Student: A phenylalanine lies among the strands of this site on a FabZ family 3-hydroxyacyl-ACP dehydratase.

The target sequence is MIDLSYAPTELPQVLDLVSVDSASAELTLQIQPALVWFQGHFPQTPILPGVVQLNWVRIVAARLWQEHAHWLSTASQLEAIKFQQVIRPGDTVQLHMQLQPDRRRVQFTYFSDAKVFASGRLVAAL

The starting nanobody is QVQLVESGGGLVQPGRSLRLSCAASGYDISFSLLAWYRQAPGKQRELVASISPLGRTGYADSVKGRFTISRDNGKNTVYLQMNSLKPEDTAVYYCNVMVEDYWGQGTQVTVSS

The predicted pose of the binder on its target:
């Protein structure tokens, strides 16, 4: 199981990982209140920044699919990005990722049951 | 054109079972979050069950233990097995592709003595 506990103030805790094949993964993440990303963003209304959500996809995908890590870790082109609902300290969320290696992209969705927090695609830099 | 077509609804007696199917065309649902919703006359539409691309499920409290959502990606189809049906399960049932917000036309389920 992937372990992100080496950076517990910058990365979420992985509670669960399901992988069906070499291109699909689904994680359950604990969004611990101690994450540095809540400092100043925003006072009295802490929410997880969207850029952090994108960066976590890069980090986790690169660790899961190390054959593709060289482009996953720096994937900077954005397609169909939507931030629909805020993620708050203490939330438990799922992250689904689908790697599309021929397109050098990863599709992601942050969700909980039928609630969608964010979705989109990260694509390798040209 | 994307179409979601529900089938399997009908009139049944309490305690009986039905299996709903939702066949997608024009869109590959293999990597989609999918849901069943229902709407009874005069009520707001409510979530019944959800299933993630990798099979993680969620259920409304009112149907837990009686209903089972499943998917067959090879047939591009999502299912709802409804056991131990009750009159309060009477509604139009809709399938939904959540992020893309595609909806079927609905299938009527009526549970009545």
């Amino acid at each position: 199981m992937i372990d992100l506990s080496y950076a517990p103030t910058e990365l979420p805790q992985v509670l669960d990982l399901v992988s069906v094949d070499s291109a699909s993964a689904e994680l359950t993440l604990q969004i611990q209140p101690a994450l540095v990303w809540f400092q100043g963003h925003f006072p009295q209304t802490p929410i997880l920044p969207g850029v952090v959500q994108l960066n976590w996809v890069r980090i986790v995908a690169a660790r899961l699919w190390q054959e593709h890590a060289h482009w996953l870790s720096t994937a900077s082109q954005l397609e169909a990005i939507k931030f629909q609902q805020v993620i708050r300290p203490g939330d438990t969320v799922q992250l689904h990722m689908q790697l599309q290696p021929d397109r050098r992209r990863v599709q992601f969705t942050y969700f909980s049951d039928a609630k969608v927090f964010a979705s989109g695609r990260l694509v390798a830099a040209l | 054109q994307v179409q979601l077509v529900e089938s399997g609804g009908g009139l049944v007696q309490p305690g009986r079972s039905l299996r709903l199917s939702c066949a997608a065309s024009g869109y590959d649902i293999s990597f989609s979050l999918l849901a069943w919703y229902r709407q009874a006359p005069g009520k707001q539409r409510e979530l019944v069950a959800s299933i993630s691309p990798l099979g993680r499920t969620g259920y409304a409290d009112s149907v837990k233990g009686r209903f089972t959502i499943s998917r067959d990606n090879g047939k591009n189809t999502v299912y709802l097995q409804m056991n131990s049906l009750k009159p309060e399960d009477t509604a139009v049932y809709y399938c939904n592709v959540m992020v893309e917000d595609y909806w079927g036309q609905g299938t009527q389920v009526t549970v009545s003595s």

How do they meet?

Tutor: That phenylalanine, target F111, touches binder L33 in CDR1 and S52 in CDR2. CDR2 also reaches target E26 and H96, while CDR3 lies against target A114, V116 and S119. Numbering runs sequentially along each chain, without an antibody scheme. All structures and binding effects here are computed, not measured.

Student: Binder S52 also hydrogen-bonds to target E26, and M98 in CDR3 touches target A114. What happens with S to A at position 52 and M to N at position 98?

Tutor: Predicted binding increases greatly, making this the working design. A52 still touches target F111, and N98 hydrogen-bonds to target Q84 and S119. The binder shifts, gaining hydrogen bonds to target Q107 and D113, while its R56 loses links to target D16 and T28. The new bonds may explain the gain, but neither change is isolated.

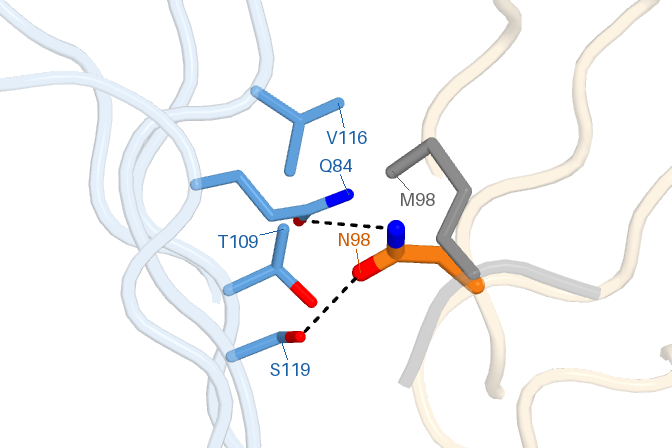
M to N at position 98, old side chain gray and new orange, with target Q84 and S119 in blue. The close-ups each come from a single predicted structure, whose polar contacts are dashed; some don't hold up in repeat predictions, and the text doesn't count them.

Student: Binder G58 in CDR2 grazes target D113 and A114; N98 bonds to target Q84 and S119. What's the verdict on G to H at position 58 with N to K at position 98?

Tutor: Favourable: modelled binding improves, and both changes carry forward. H58 hydrogen-bonds to target D113, and K98 to the backbone of target A114. Gripping this loop plausibly outweighs losing the bonds to target Q107.

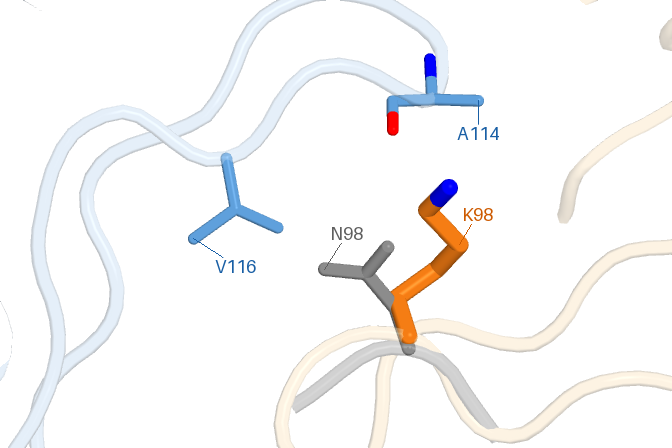
N to K at position 98, near target A114 and V116.

Student: In CDR2, S50 touches target A114, and L54 nestles among target V18, V20, S24, A25, E26 and H96. Would S to P at position 50 with L to H at position 54 be a step backward?

Tutor: Yes, predicted binding worsens sharply, and no reliable pose emerges. Proline may strain the backbone, or histidine may suit that partly hydrophobic patch poorly.

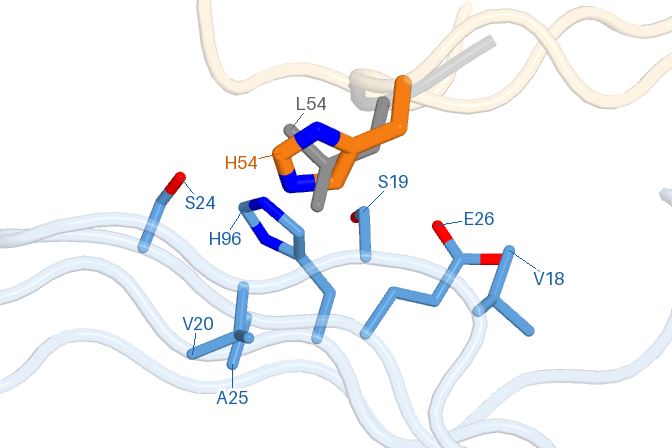
L to H at position 54, near target V18, V20 and H96.

Student: In CDR2, P53 touches target H96, while R56 salt-bridges target E26, hydrogen-bonds to T28 and touches Q94. What are P to M at position 53 and R to S at position 56 likely to do?

Tutor: Greatly diminish predicted binding. M53 adds contact with target F111, but S56 hardly reaches E26, so the lost salt bridge is a suspect.

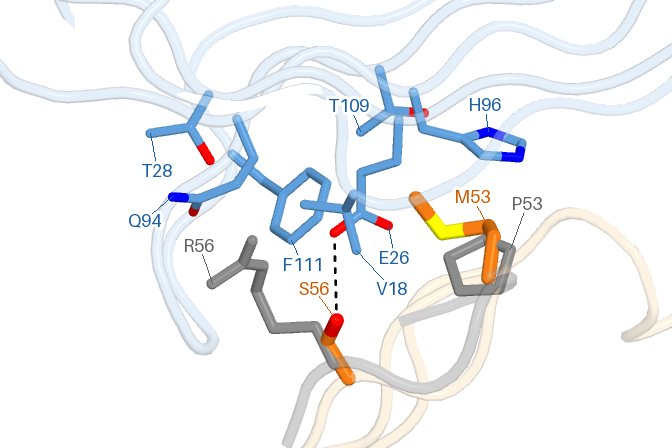
P to M at position 53 and R to S at position 56, near target E26 and H96.

Student: Binder R56 pairs with target E26, and K98 bonds to target A114. What's the impact of R to Y at position 56 with K to Y at position 98?

Tutor: Computed binding strength plummets, leaving no trustworthy pose. Both changes remove a positive charge, and tyrosine presumably cannot replace the salt bridge.

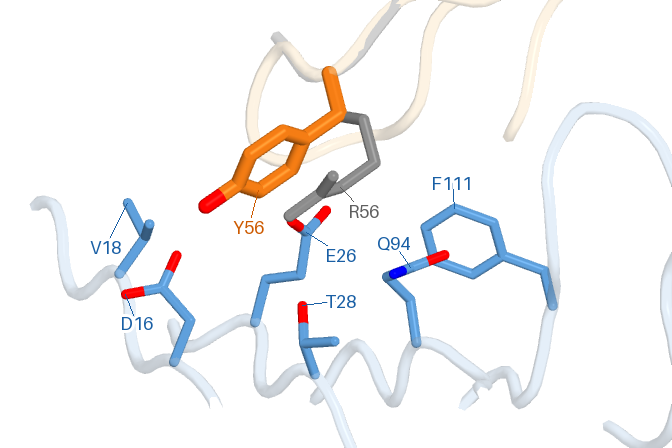
R to Y at position 56, near target E26 and T28.

Student: Suppose the only change is L to N at position 54, the leucine against target V18 and V20. What happens?

Tutor: Predicted binding drops steeply, with no dependable pose. Asparagine is similar in size but polar, suggesting this patch needs hydrophobic contact.

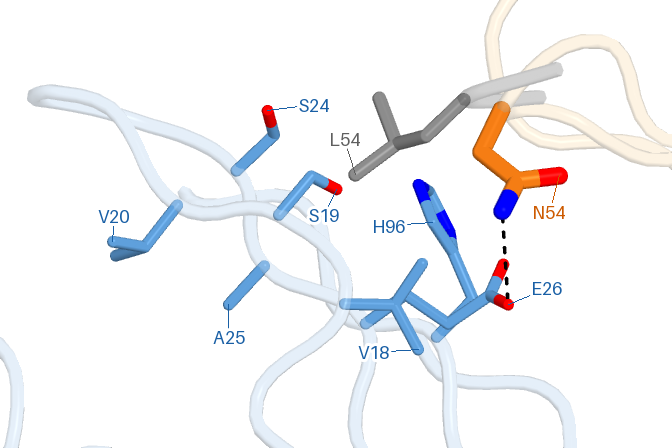
L to N at position 54, near target V18 and V20.

Student: F31 in CDR1 rests on target Q98. What's the verdict on F to Y at position 31?

Tutor: Neutral: expected binding is about the same, so F31 stays. Tyrosine keeps that contact, and its hydroxyl apparently adds little.

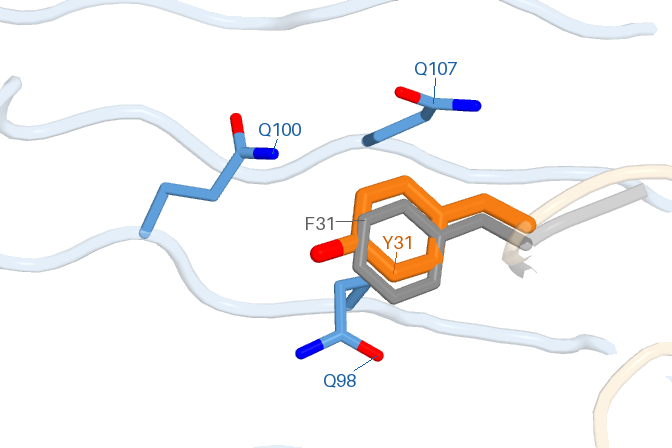
F to Y at position 31, near target Q98.

Student: Binder L33 touches target F111 and A114; R56 pairs with target E26. Would L to M at position 33 with R to D at position 56 be a setback?

Tutor: Yes, a large predicted one, with the pose uncertain. Aspartate may be repelled by target E26, though methionine could contribute.

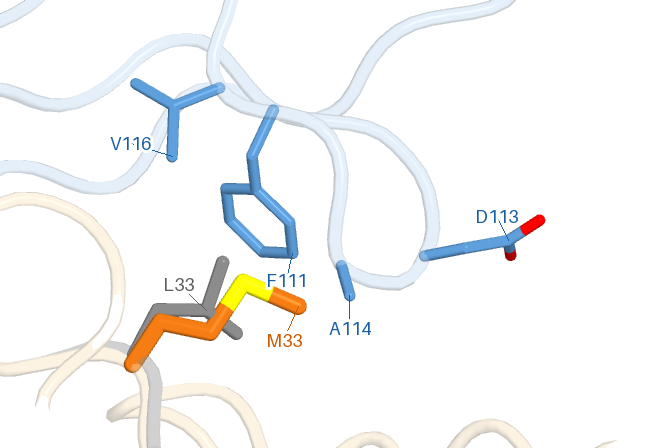
L to M at position 33, near target F111 and A114.

Student: Binder L54 and R56 both contact target E26. What should I expect from L to Y at position 54 with R to S at position 56?

Tutor: Much weaker modelled binding, without a convincing pose. Tyrosine may crowd the leucine's niche, and serine cannot form a salt bridge.

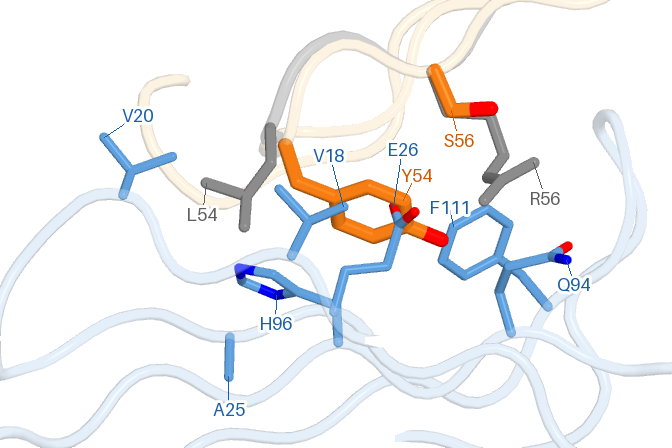
L to Y at position 54 and R to S at position 56, near target V20 and E26.

Student: Binder S50 touches target A114, and P53 target H96. Identify the impact of S to R at position 50 with P to T at position 53.

Tutor: Predicted binding strength falls heavily. No pose is reliable, so crowding by arginine or a loosened CDR2 are only guesses.

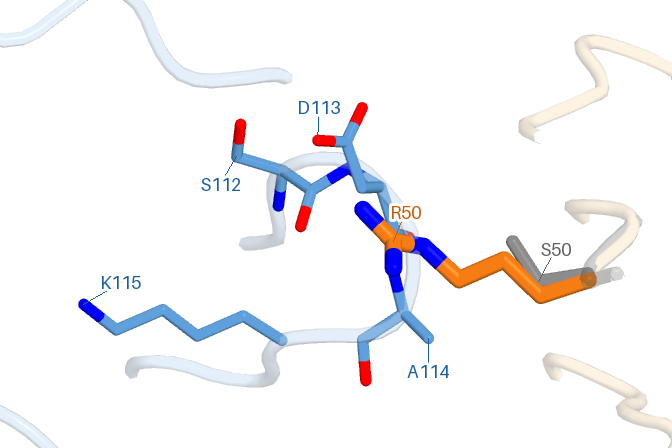
S to R at position 50, near target D113 and A114.

Student: Binder K98 bonds to the backbone of target A114. What happens with K to P at position 98?

Tutor: Predicted binding roughly stays put, and K98 remains. Proline only brushes the target, but binder S50 gains a hydrogen bond to the backbone of target D113, perhaps compensating.

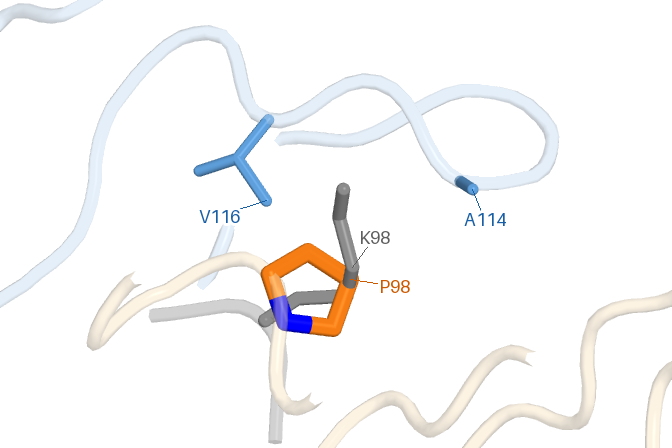
K to P at position 98, near target A114 and V116.

Student: Binder R56 holds target E26, and H58 holds target D113. Your verdict on R to I at position 56 with H to M at position 58?

Tutor: Very unfavourable for computed binding, with no credible pose. These nonpolar side chains probably leave both acidic residues without partners.

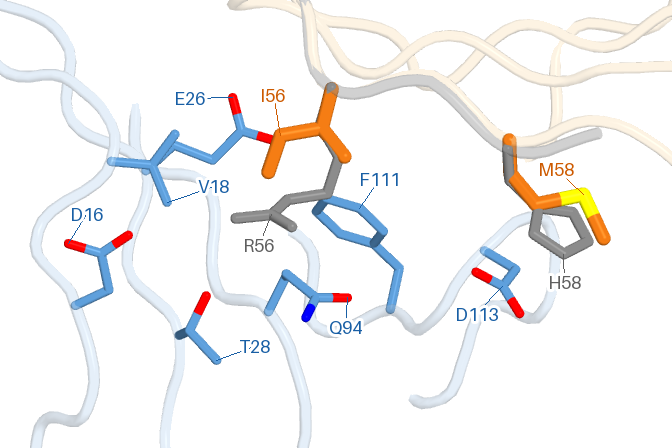
R to I at position 56 and H to M at position 58, near target E26 and D113.

Student: Would K to I at position 98, replacing the lysine bonded to target A114, be a step backward?

Tutor: Yes, predicted binding worsens. I98 touches target A114 without the hydrogen bond, and binder L33 loses contact with A114. Proline also lacks that bond, so its loss alone seems insufficient explanation.

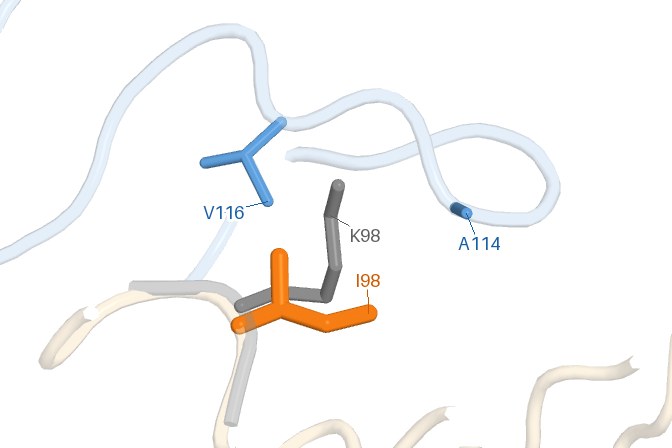
K to I at position 98, near target A114 and V116.

Student: Binder R56 engages target E26, T28 and Q94. What's R to V at position 56 likely to do alone?

Tutor: Severely diminish expected binding, leaving the pose unresolved. This isolates the arginine, suggesting its charge or reach matters.

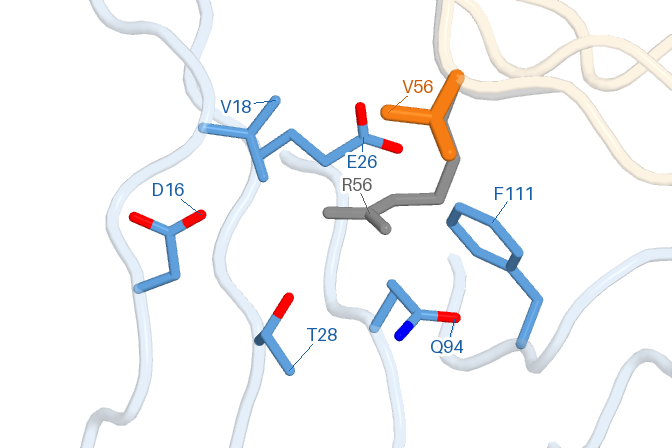
R to V at position 56, near target E26, T28 and Q94.

Student: Binder L54 lies against target V20, and R56 against target E26. What's the impact of L to Q at position 54 with R to L at position 56?

Tutor: Modelled binding strength decreases greatly. The binder sits differently, with Q54 on target P49 and L56 on target Q39, probably because its original anchors are gone.

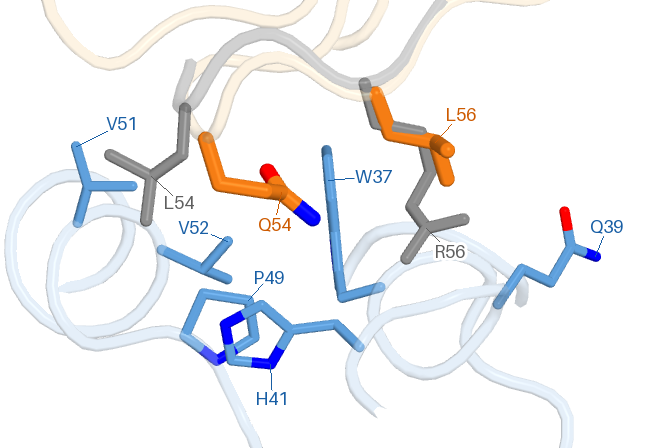
L to Q at position 54 and R to L at position 56, near target Q39 and P49.

Student: Suppose we take F to N at position 31, replacing the ring on target Q98. What happens?

Tutor: Predicted binding increases, and this variant becomes the working design. N31 touches target H96 as well as Q98. A small amide may suit these polar neighbours better than either aromatic ring.

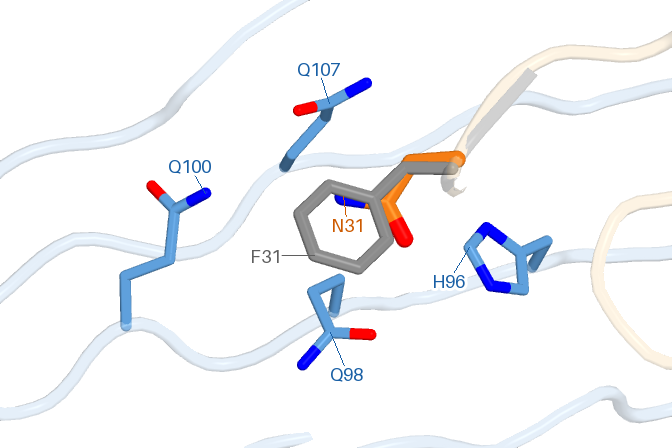
F to N at position 31, near target H96 and Q98.

Student: Binder S50 touches target A114; R56 bonds to target E26 and T28. What's the verdict on S to N at position 50 with R to K at position 56?

Tutor: Unfavourable, with far weaker predicted binding. N50 hydrogen-bonds to the backbone of target D113 and A114, but K56 scarcely reaches E26. Positive charge alone may not replace arginine's longer, forked side chain.

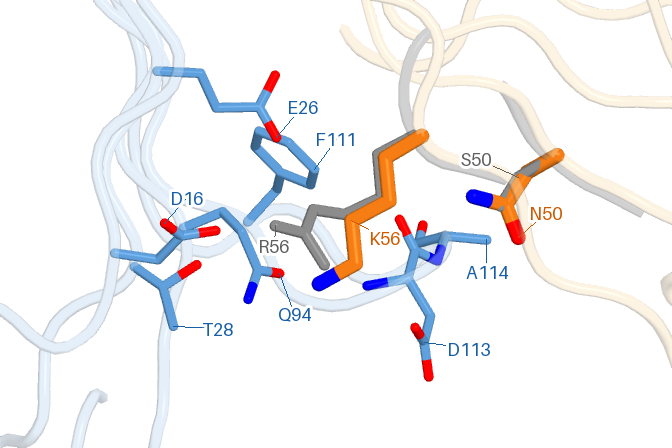
S to N at position 50 and R to K at position 56, near target E26 and D113.

Student: Binder S50 meets target A114, and H58 bonds to target D113. Would S to K at position 50 with H to Y at position 58 lose ground?

Tutor: Yes, computed binding is far worse. K50 bonds to the backbone of target S112, D113 and K115, but Y58 lacks histidine's hydrogen bond, and binder L33 and K98 no longer pack against target A114. Those losses may outweigh the gains.

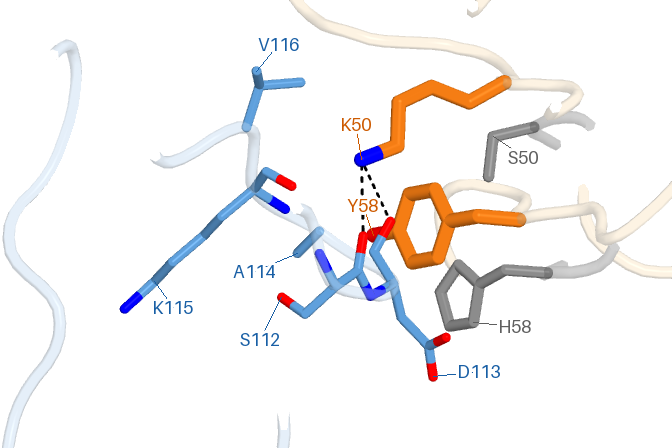
S to K at position 50 and H to Y at position 58, near target D113 and A114.

Student: Binder A52 touches target F111, and L54 the patch around target V20. What might A to L at position 52 with L to Y at position 54 do?

Tutor: Sharply diminish predicted binding, with no settled pose. Both changes add bulk where space is probably tight.

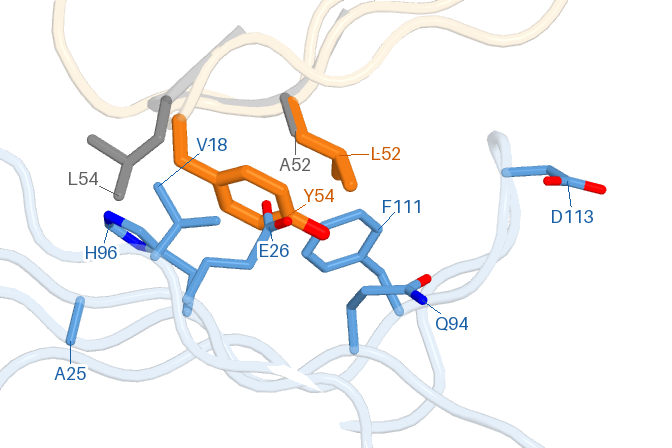
A to L at position 52 and L to Y at position 54, near target E26 and F111.

Student: Which design comes out best?

Tutor: The one carrying N31, A52, H58 and K98, with a confidently modelled interface and far better predicted binding than the start.

Its sequence is QVQLVESGGGLVQPGRSLRLSCAASGYDISNSLLAWYRQAPGKQRELVASIAPLGRTHYADSVKGRFTISRDNGKNTVYLQMNSLKPEDTAVYYCNVKVEDYWGQGTQVTVSS

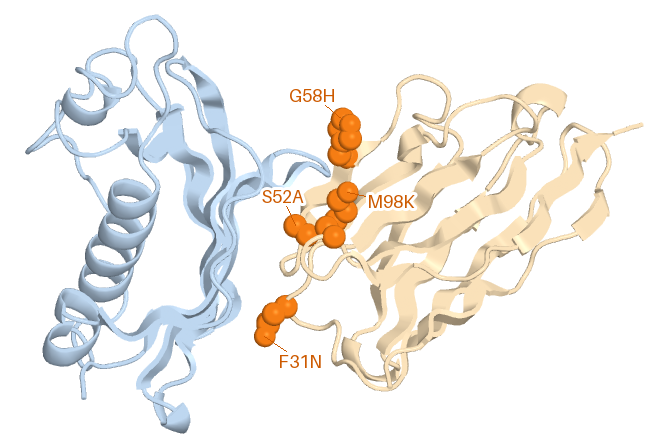
The final complex, target pale blue and binder pale orange, with changed side chains as orange spheres.

Student: What does this target want from a binder?

Tutor: The predictions favour two CDR2 anchors: hydrophobic L54 against target V20, A25 and H96, and R56 reaching target E26 and T28. Every variant replacing either fares far worse, including single changes.

Around them, they favour small, polar N31 beside target H96 and Q98, compact A52 on target F111, and hydrogen bonds from H58 and K98 to the target's D113 and A114 loop. A52 and H58 are never tested alone, and position 98 tolerates proline better than isoleucine.

They discourage polar or bulky residues at binder position 54 and, less certainly, larger ones at 50, 52 and 53. Extra hydrogen bonds are not expected to help much if the established contacts are lost.